# Reshaping a nanobody against a ribonuclease P protein

The most distinctive residue of the site is a tyrosine, set in a helix next to two acidic residues. It belongs to the protein component of ribonuclease P, the tRNA-processing enzyme, from Chloroflexota.

Target sequence: MEKRIRLRHESDVRRVYDEGQSWVHSLLVLVARPNNFDFSRVGVTASRRVGNAVARNRAKRLLREAARCLYPQFGVGWDVMLVARARILEVKEPQVEKALASLLKRARLGESEIYNQDATSGPTR

Starting nanobody: QVQLVESGGGLVQAGDSLRVSCAGSGFIFEDYSMGWFRQAPGKEREFVASIDVLDITYYADSVRGRFTISRDNAESMMYLQMNSLKPEDTAVYYCAAAYGNFRRLERARYDLYWGQGTQVTVSS

Predicted structure:
Amino acid sequence: MEKRIRLRHESDVRRVYDEGQSWVHSLLVLVARPNNFDFSRVGVTASRRVGNAVARNRAKRLLREAARCLYPQFGVGWDVMLVARARILEVKEPQVEKALASLLKRARLGESEIYNQDATSGPTR
Amino acid sequence: QVQLVESGGGLVQAGDSLRVSCAGSGFIFEDYSMGWFRQAPGKEREFVASIDVLDITYYADSVRGRFTISRDNAESMMYLQMNSLKPEDTAVYYCAAAYGNFRRLERARYDLYWGQGTQVTVSS
């Protein structure tokens, strides 16, 4: 991913976790909050349960590739963290893209209309 | 429907350890952030500890270093190990859950589900 659209600064990442809303899939978690830019920023990380550094780096690569492919669907003006869960190591990149696409659809990041933004929780899969 | 049932409370002496448990049912346990709150007589309910869907934990300052939260998603259980208990820890301990990933579980008020509580009493 291009450096401009990476979410990397610790204080920005902390704000996403503290202030953002999340959606959960068996392969990954998506956490998002509005930013003040005319573009979205995306960061990736791996849960401790994913494993050692080699396993976590592979999981992060899978997320970065999915995010790169689906970047237009993140919409405009969002700071997003993607967090790999352990099961991500059991699948290949196309399945990760499908999972991320599902989360992006549920989160409606590409649908930034005022009347569509009041989803404070996601009860189901 | 989300159901949370606490167990393991009791009467112990200062300095003792105690483990309380929370059993979850009626939801996909691993998709929920979980936590413990407590309420002493005459006081407001206060946050104790939380564990999110990524197993990242957070503790109130008053319990950090003495209490350990954990979860077992396969058994749909959450635990609070309480060491070096003090009389000030006396309270009803409540299990709480919210869908999604929240490090600050106390901020998830609209989606927060509660158990009925288990009494922990620490005598001097």
């Amino acid at each position: 991913m291009e450096k401009r659209i990476r979410l990397r600064h610790e204080s920005d990442v902390r704000r996403v976790y503290d202030e953002g809303q999340s959606w959960v899939h068996s392969l990954l978690v998506l956490v998002a909050r509005p930013n003040n830019f005319d573009f979205s920023r995306v960061g990736v990380t791996a849960s401790r349960r994913v494993g050692n550094a080699v396993a976590r780096n592979r999981a992060k690569r899978l997320l970065r590739e999915a995010a790169r492919c689906l970047y237009p669907q993140f919409g405009v003006g969002w700071d997003v963290m993607l967090v790999a869960r352990a099961r991500i190591l059991e699948v290949k990149e196309p399945q990760v893209e499908k999972a991320l696409a599902s989360l992006l659809k549920r989160a409606r990041l590409g649908e930034s209309e005022i009347y569509n933004q009041d989803a404070t929780s996601g009860p189901t899969r | 429907q989300v159901q949370l049932v606490e167990s393991g409370g009791g009467l112990v002496q200062a300095g003792d350890s105690l483990r309380v448990s929370c059993a979850g049912s009626g939801f996909i346990f691993e998709d929920y952030s979980m936590g413990w709150f407590r309420q002493a007589p005459g006081k407001e309910r206060e946050f104790v500890a939380s564990i999110d869907v990524l197993d990242i934990t957070y503790y109130a300052d008053s319990v950090r270093g003495r209490f350990t939260i954990s979860r077992d998603n396969a058994e749909s259980m959450m635990y609070l190990q309480m060491n070096s208990l003090k009389p000030e820890d006396t309270a009803v301990y409540y299990c709480a859950a919210a869908y999604g990933n929240f490090r600050r579980l106390e901020r998830a008020r609209y989606d927060l589900y509660w158990g009925q509580g288990t009494q922990v009493t620490v005598s001097s």

All structures and binding changes here were computed, and none was measured. Numbering is sequential along each chain and follows no antibody scheme.

## 1. Ile28→Asp/Val53→Tyr/Arg103→Phe

Our calculations indicated that Ile28→Asp/Val53→Tyr/Arg103→Phe disfavored complex formation. The trial put a charge in CDR1 and aromatic rings in CDR2 and CDR3. Neither this variant nor the start could be placed reliably on the target, so contacts offered no explanation.

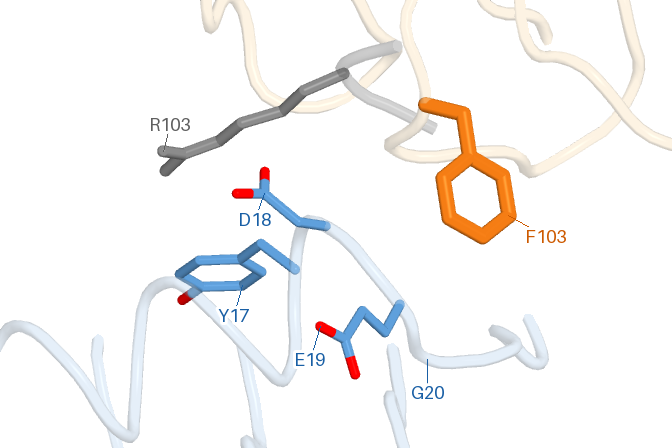
Arg103→Phe is shown with target Tyr17 to Gly20, the old side chain in gray, the new in orange and the target residues in blue. These views use one predicted model apiece and draw its polar contacts as dashes; some don't hold up in repeat predictions, and the text doesn't count them.

## 2. Glu30→Gln/Asp31→Ile/Tyr99→Leu

For Glu30→Gln/Asp31→Ile/Tyr99→Leu, predicted binding was lower. CDR1 lost two negative charges and CDR3 an aromatic ring, while the binding mode remained uncertain. The start stayed the running best.

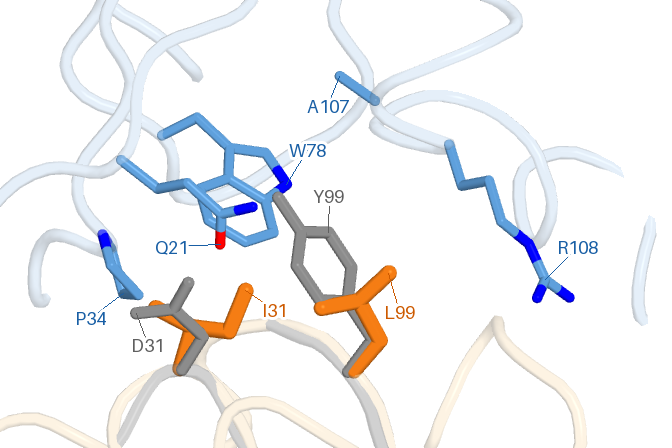
Tyr99→Leu and Asp31→Ile are shown with target Gln21, Pro34 and Trp78, the old binder laid onto the new pose.

## 3. Ile28→Asp/Tyr99→Trp

Judged against the running best, Ile28→Asp/Tyr99→Trp diminished predicted binding. An acid in CDR1 and a larger ring in CDR3 still gave no dependable complex to interpret, and both were dropped.

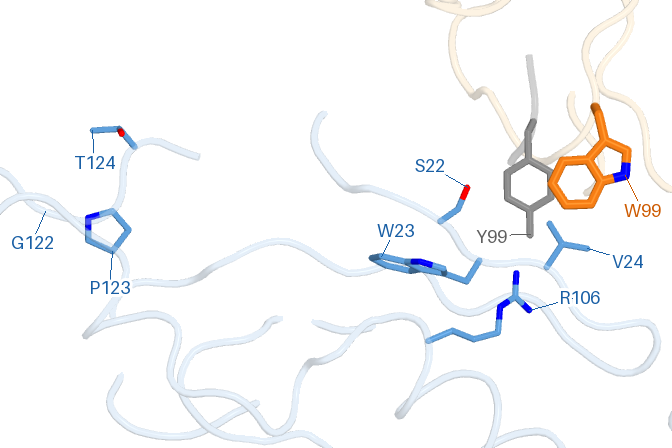
Tyr99→Trp is shown with target Ser22, Trp23, Val24 and Thr124.

## 4. Asn101→Ser/Arg103→Leu

Our calculations indicated that Asn101→Ser/Arg103→Leu favored complex formation, and this CDR3 pair was carried forward. A defined pose emerged, in which the Ser101 backbone hydrogen-bonded to Ser22 on a target strand and Leu103 lay against the target's helical Tyr17. Leucine can cover an aromatic ring without burying a charge, which may have helped, although the two substitutions were not tested separately.

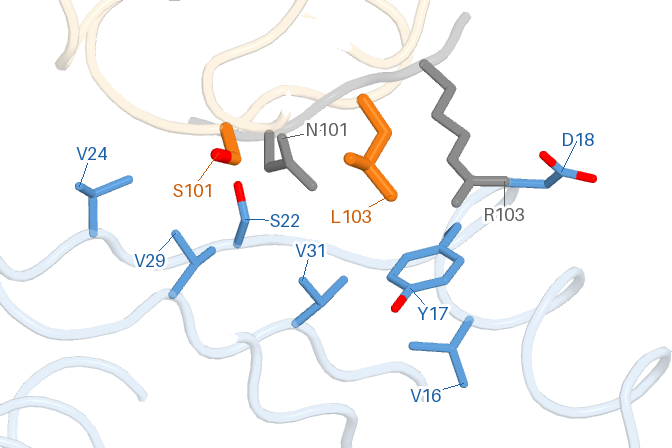
Asn101→Ser/Arg103→Leu is shown with target Tyr17, Ser22 and Val31.

## 5. Asp55→Asn/Leu103→Ile

For Asp55→Asn/Leu103→Ile, predicted binding was far lower, and the pair was rejected. Asp55 in CDR2 had formed a salt bridge with target Arg49, and Leu103 had rested on target Tyr17, but the variant had no reliable pose. Both changes looked conservative, yet one removed a charge and the other moved a branch point toward the backbone. Either could have unsettled the interface.

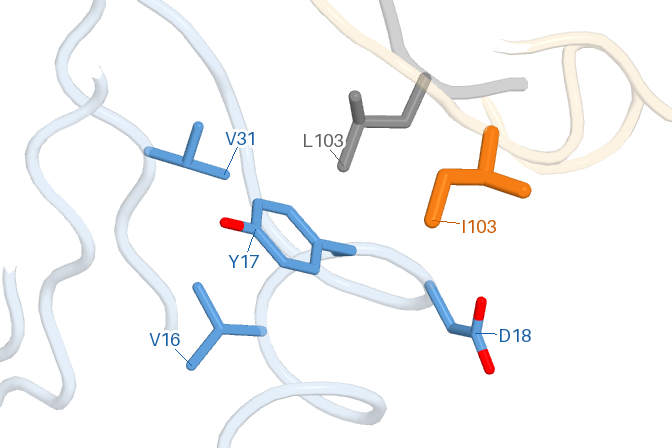
Leu103→Ile is shown with target Val16, Tyr17, Asp18 and Val31.

## 6. Ser101→Phe/Phe102→Trp

Judged against the running best, Ser101→Phe/Phe102→Trp left predicted binding about the same and was not kept. In a shifted pose, Phe101 retained the backbone bond to target Ser22 and packed against target Tyr17 and Val31, while Leu103 reached target Asp18. Phe102 had grazed Ser22, whereas Trp102 made no lasting contact. The extra packing brought no evident net benefit.

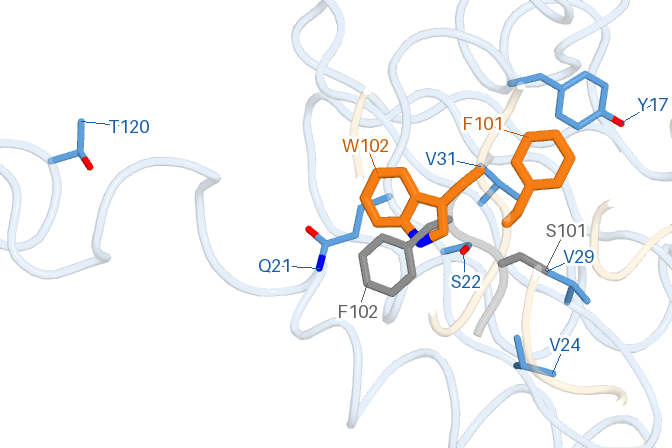
Ser101→Phe/Phe102→Trp is shown with target Tyr17, Ser22 and Val31.

## 7. Ile28→Ser/Tyr110→Phe

Our calculations indicated that Ile28→Ser/Tyr110→Phe was roughly neutral toward complex formation, so the running best stood. Neither position, one in CDR1 and one in CDR3, engaged the target steadily before or after, which probably explained the indifference.

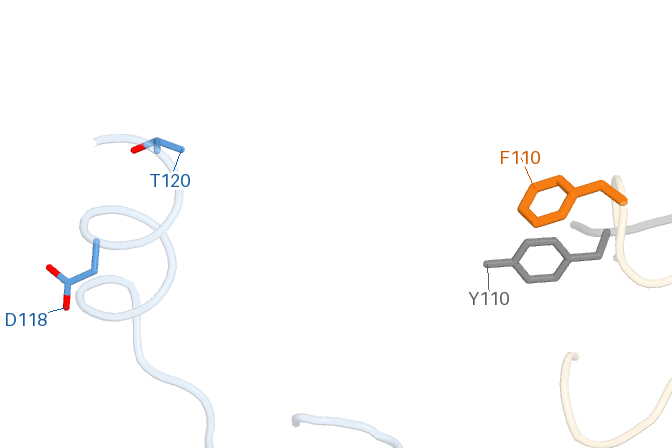
Tyr110→Phe is shown with target Asp118 and Thr120.

## 8. Tyr99→Arg/Phe102→Gln

For Tyr99→Arg/Phe102→Gln, predicted binding was higher, and both were kept. Tyr99 had packed and hydrogen-bonded with target Thr124. Arg99 instead lay against target Val24 and bonded to its backbone, despite the nearby positive charge of target Arg106. Gln102 only brushed target Gly20 and Gln21.

The pose also shifted, giving Ser101 a backbone-to-backbone hydrogen bond with target Ser22 and bringing Leu103 against target Ser22 and Val31. The gain may have owed as much to this reseating of CDR3 as to either new side chain.

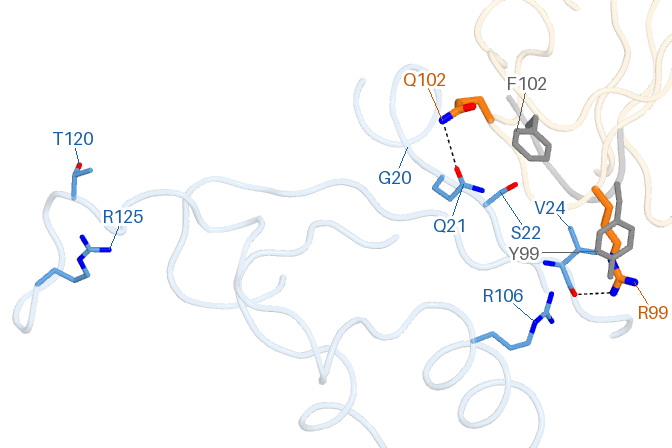
Tyr99→Arg/Phe102→Gln is shown with target Gly20, Gln21, Val24 and Arg106.

## 9. Ile56→Arg/Ser101→Thr

Judged against the running best, Ile56→Arg/Ser101→Thr improved predicted binding and was adopted. In CDR2, Ile56 had made no persistent contact, but Arg56 reached target Tyr17. Thr101 preserved both backbone bonds to target Ser22. Fuller coverage of the tyrosine may have contributed, as may threonine's preference for an extended backbone, which suits pairing with a strand.

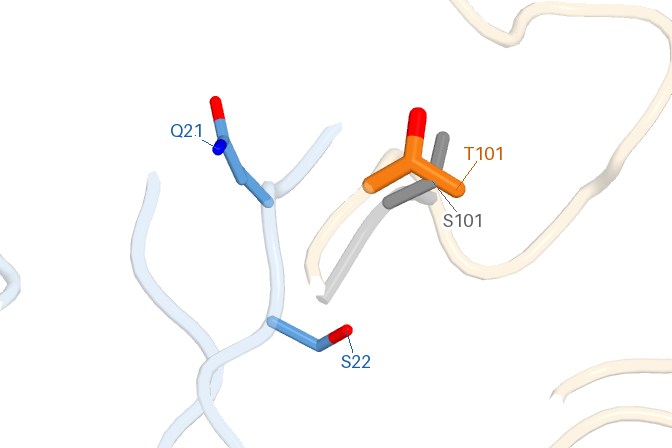
Ser101→Thr is shown with target Gln21 and Ser22.

## 10. Gly100→Val/Arg104→Lys

Our calculations indicated that Gly100→Val/Arg104→Lys strongly disfavored complex formation, and it was discarded. Arg104 had packed against target Asp18 and formed a salt bridge with it, whereas Lys104, equally charged but lacking the broad guanidinium group, scarcely reached it. Gly100 had made no steady contact, and Val100 merely skimmed target Ser22, while Thr101 lost one bond to that serine. Valine may have restricted the loop's backbone. A new salt bridge from Arg56 to Asp18 did not compensate.

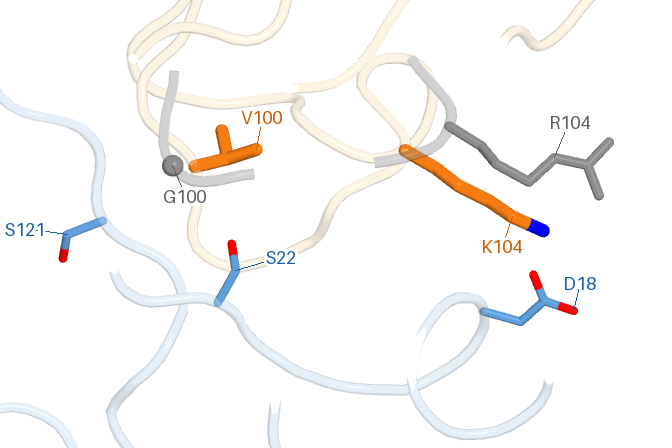
Gly100→Val/Arg104→Lys is shown with target Asp18 and Ser22.

## 11. Arg56→Gln/Leu103→Ala

For Arg56→Gln/Leu103→Ala, predicted binding was much lower, and neither was kept. Both positions let go of target Tyr17, and the short Ala103 also lost target Val31, retaining only Ser22. As the pose moved, binder Asp31, Val53 and Leu54 lost their packing on target Val24, Val29 and Tyr17, respectively, although Arg107 gained a bond to the target Gly20 backbone. Removing cover from the tyrosine seemed to loosen the whole hydrophobic patch.

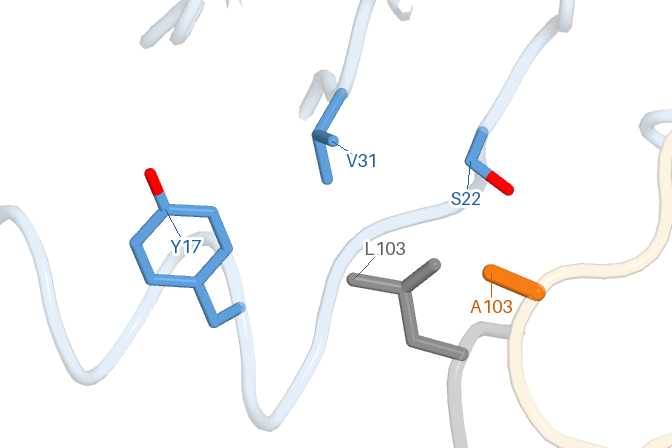
Leu103→Ala is shown with target Tyr17, Ser22 and Val31.

## 12. Arg56→Leu/Arg99→Asp/Gln102→Phe

Judged against the running best, Arg56→Leu/Arg99→Asp/Gln102→Phe improved predicted binding, and all three were carried forward. Leu56 lay against target Tyr17 as arginine had, suggesting that this contact needed no charge. Arg99 by now had no stable partner, nor did Asp99, and the restored Phe102 was as peripheral as glutamine.

Elsewhere, the Gly100 backbone gained a bond to target Ser22 and Asp55 packed against target Arg49. However, Leu103 left Ser22, and framework Arg71 approached the like-charged Arg49. These contacts did not single out a cause.

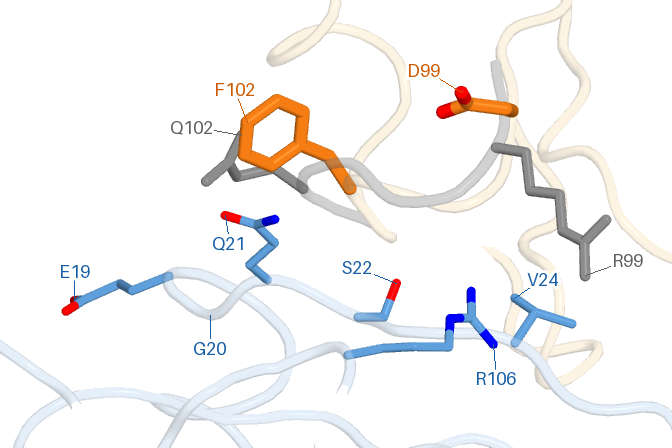
Gln102→Phe and Arg99→Asp are shown with target Gly20, Ser22, Val24 and Arg106.

## 13. Glu30→Asp/Thr101→Pro

Our calculations indicated that Glu30→Asp/Thr101→Pro strongly disfavored complex formation, and it was rejected. No trustworthy pose remained. The Glu30 backbone had bonded to target Arg85, which aspartate could in principle also do. Thr101 had packed against target Gln21 and paired with Ser22. Proline, lacking an amide hydrogen, was the likelier culprit, though it was not tested alone.

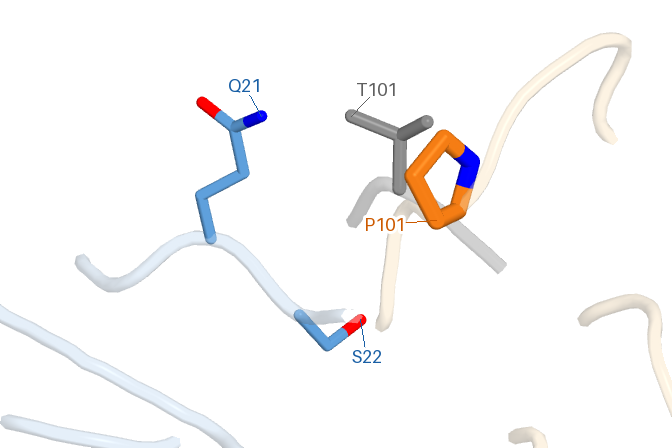
Thr101→Pro is shown with target Gln21 and Ser22, the variant laid onto the earlier design's pose.

## 14. Thr101→Asn/Leu103→Arg

For Thr101→Asn/Leu103→Arg, predicted binding was far lower, and the running best stood. In a shifted pose, Asn101 contacted target Ser22 and Val29 and hydrogen-bonded to the serine, but the backbone bonds from binder positions 100 and 101 disappeared. Arg103 traded leucine's packing on target Tyr17 and Val31 for a salt bridge with Asp18. Binder Asp31 and Val53 also lost target Val24 and Val29, respectively. The new ion pair was apparently a poor exchange.

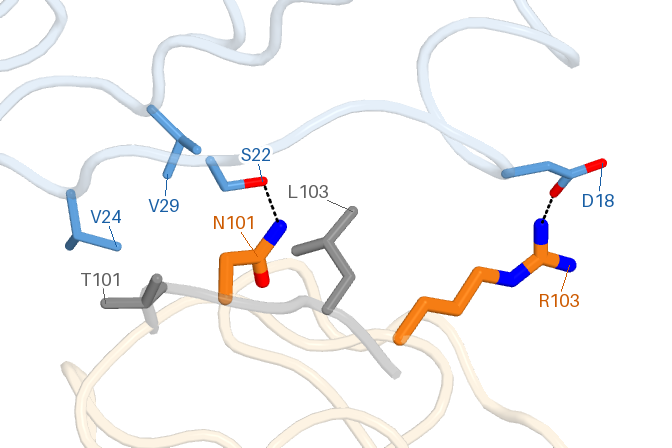
Thr101→Asn/Leu103→Arg is shown with target Asp18, Ser22, Val24 and Val29, the old binder laid onto the new pose.

## 15. Asp31→Asn/Thr101→Leu

Judged against the running best, Asp31→Asn/Thr101→Leu greatly diminished predicted binding and was dropped. Asn31 stayed against target Val24, but the salt bridge to target Arg85 became an ordinary hydrogen bond. Leu101 kept the backbone-to-backbone bond with target Ser22 while losing the other bond and the packing on Gln21. Either set of losses could have mattered, and Leu103 regaining Ser22 did not offset them.

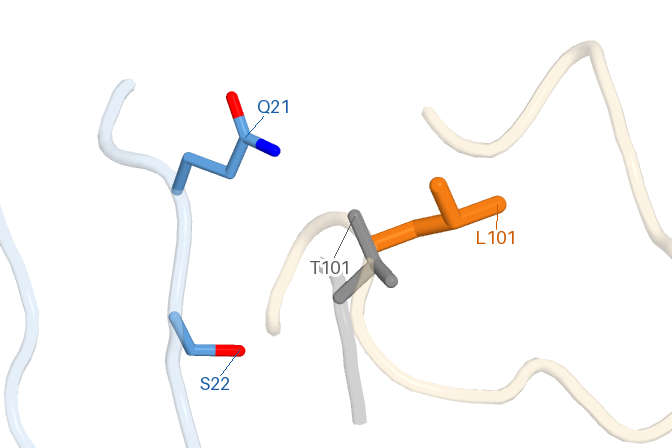
Thr101→Leu is shown with target Gln21 and Ser22.

## What this target wants

The best design came from trial 12 and was predicted to bind far better than the start, with a confidently modelled interface. Its net substitutions were Ile56→Leu/Tyr99→Asp/Asn101→Thr/Arg103→Leu.

Final sequence: QVQLVESGGGLVQAGDSLRVSCAGSGFIFEDYSMGWFRQAPGKEREFVASIDVLDLTYYADSVRGRFTISRDNAESMMYLQMNSLKPEDTAVYYCAAADGTFLRLERARYDLYWGQGTQVTVSS

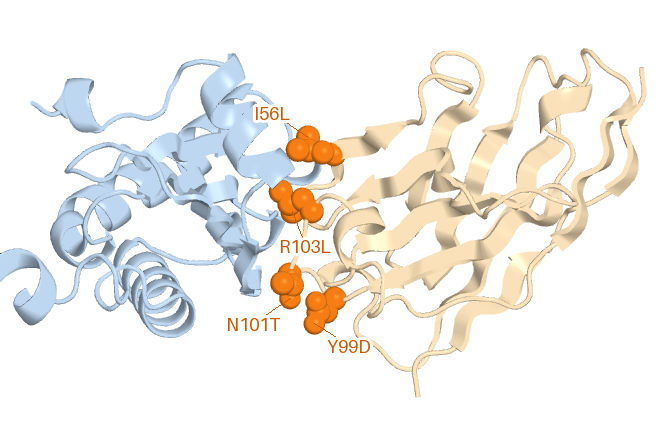
The final complex is shown with the target pale blue, the binder pale orange and side chains that differ from the start as orange spheres.

The predictions favored aliphatic side chains over the target's tyrosine and valines. Binder Leu54, Leu56 and Leu103 gathered around Tyr17 and, with Val53, covered Val24, Val29, Val31 and Val83. Alongside, they favored glycine at 100 and threonine at 101, whose backbones bonded to target Ser22. Serine and phenylalanine also supported backbone bonding at 101, so size alone was not the rule.

Around this core, they favored complementary charges: binder Asp31 with target Arg85, Asp55 with Arg49, and Arg104 with Asp18. Binder Arg107 added bonds to the target backbone from Asp18 to Gly20, while positions 28, 99, 102 and 110 made little or no direct contact in the best design.

Because substitutions always came in groups, individual blame remained an inference. Still, the predictions argued against neutralizing Asp31 or Asp55, putting valine at 100 or lysine at 104, placing proline, asparagine or leucine at 101, and shrinking, rebranching or charging Leu103.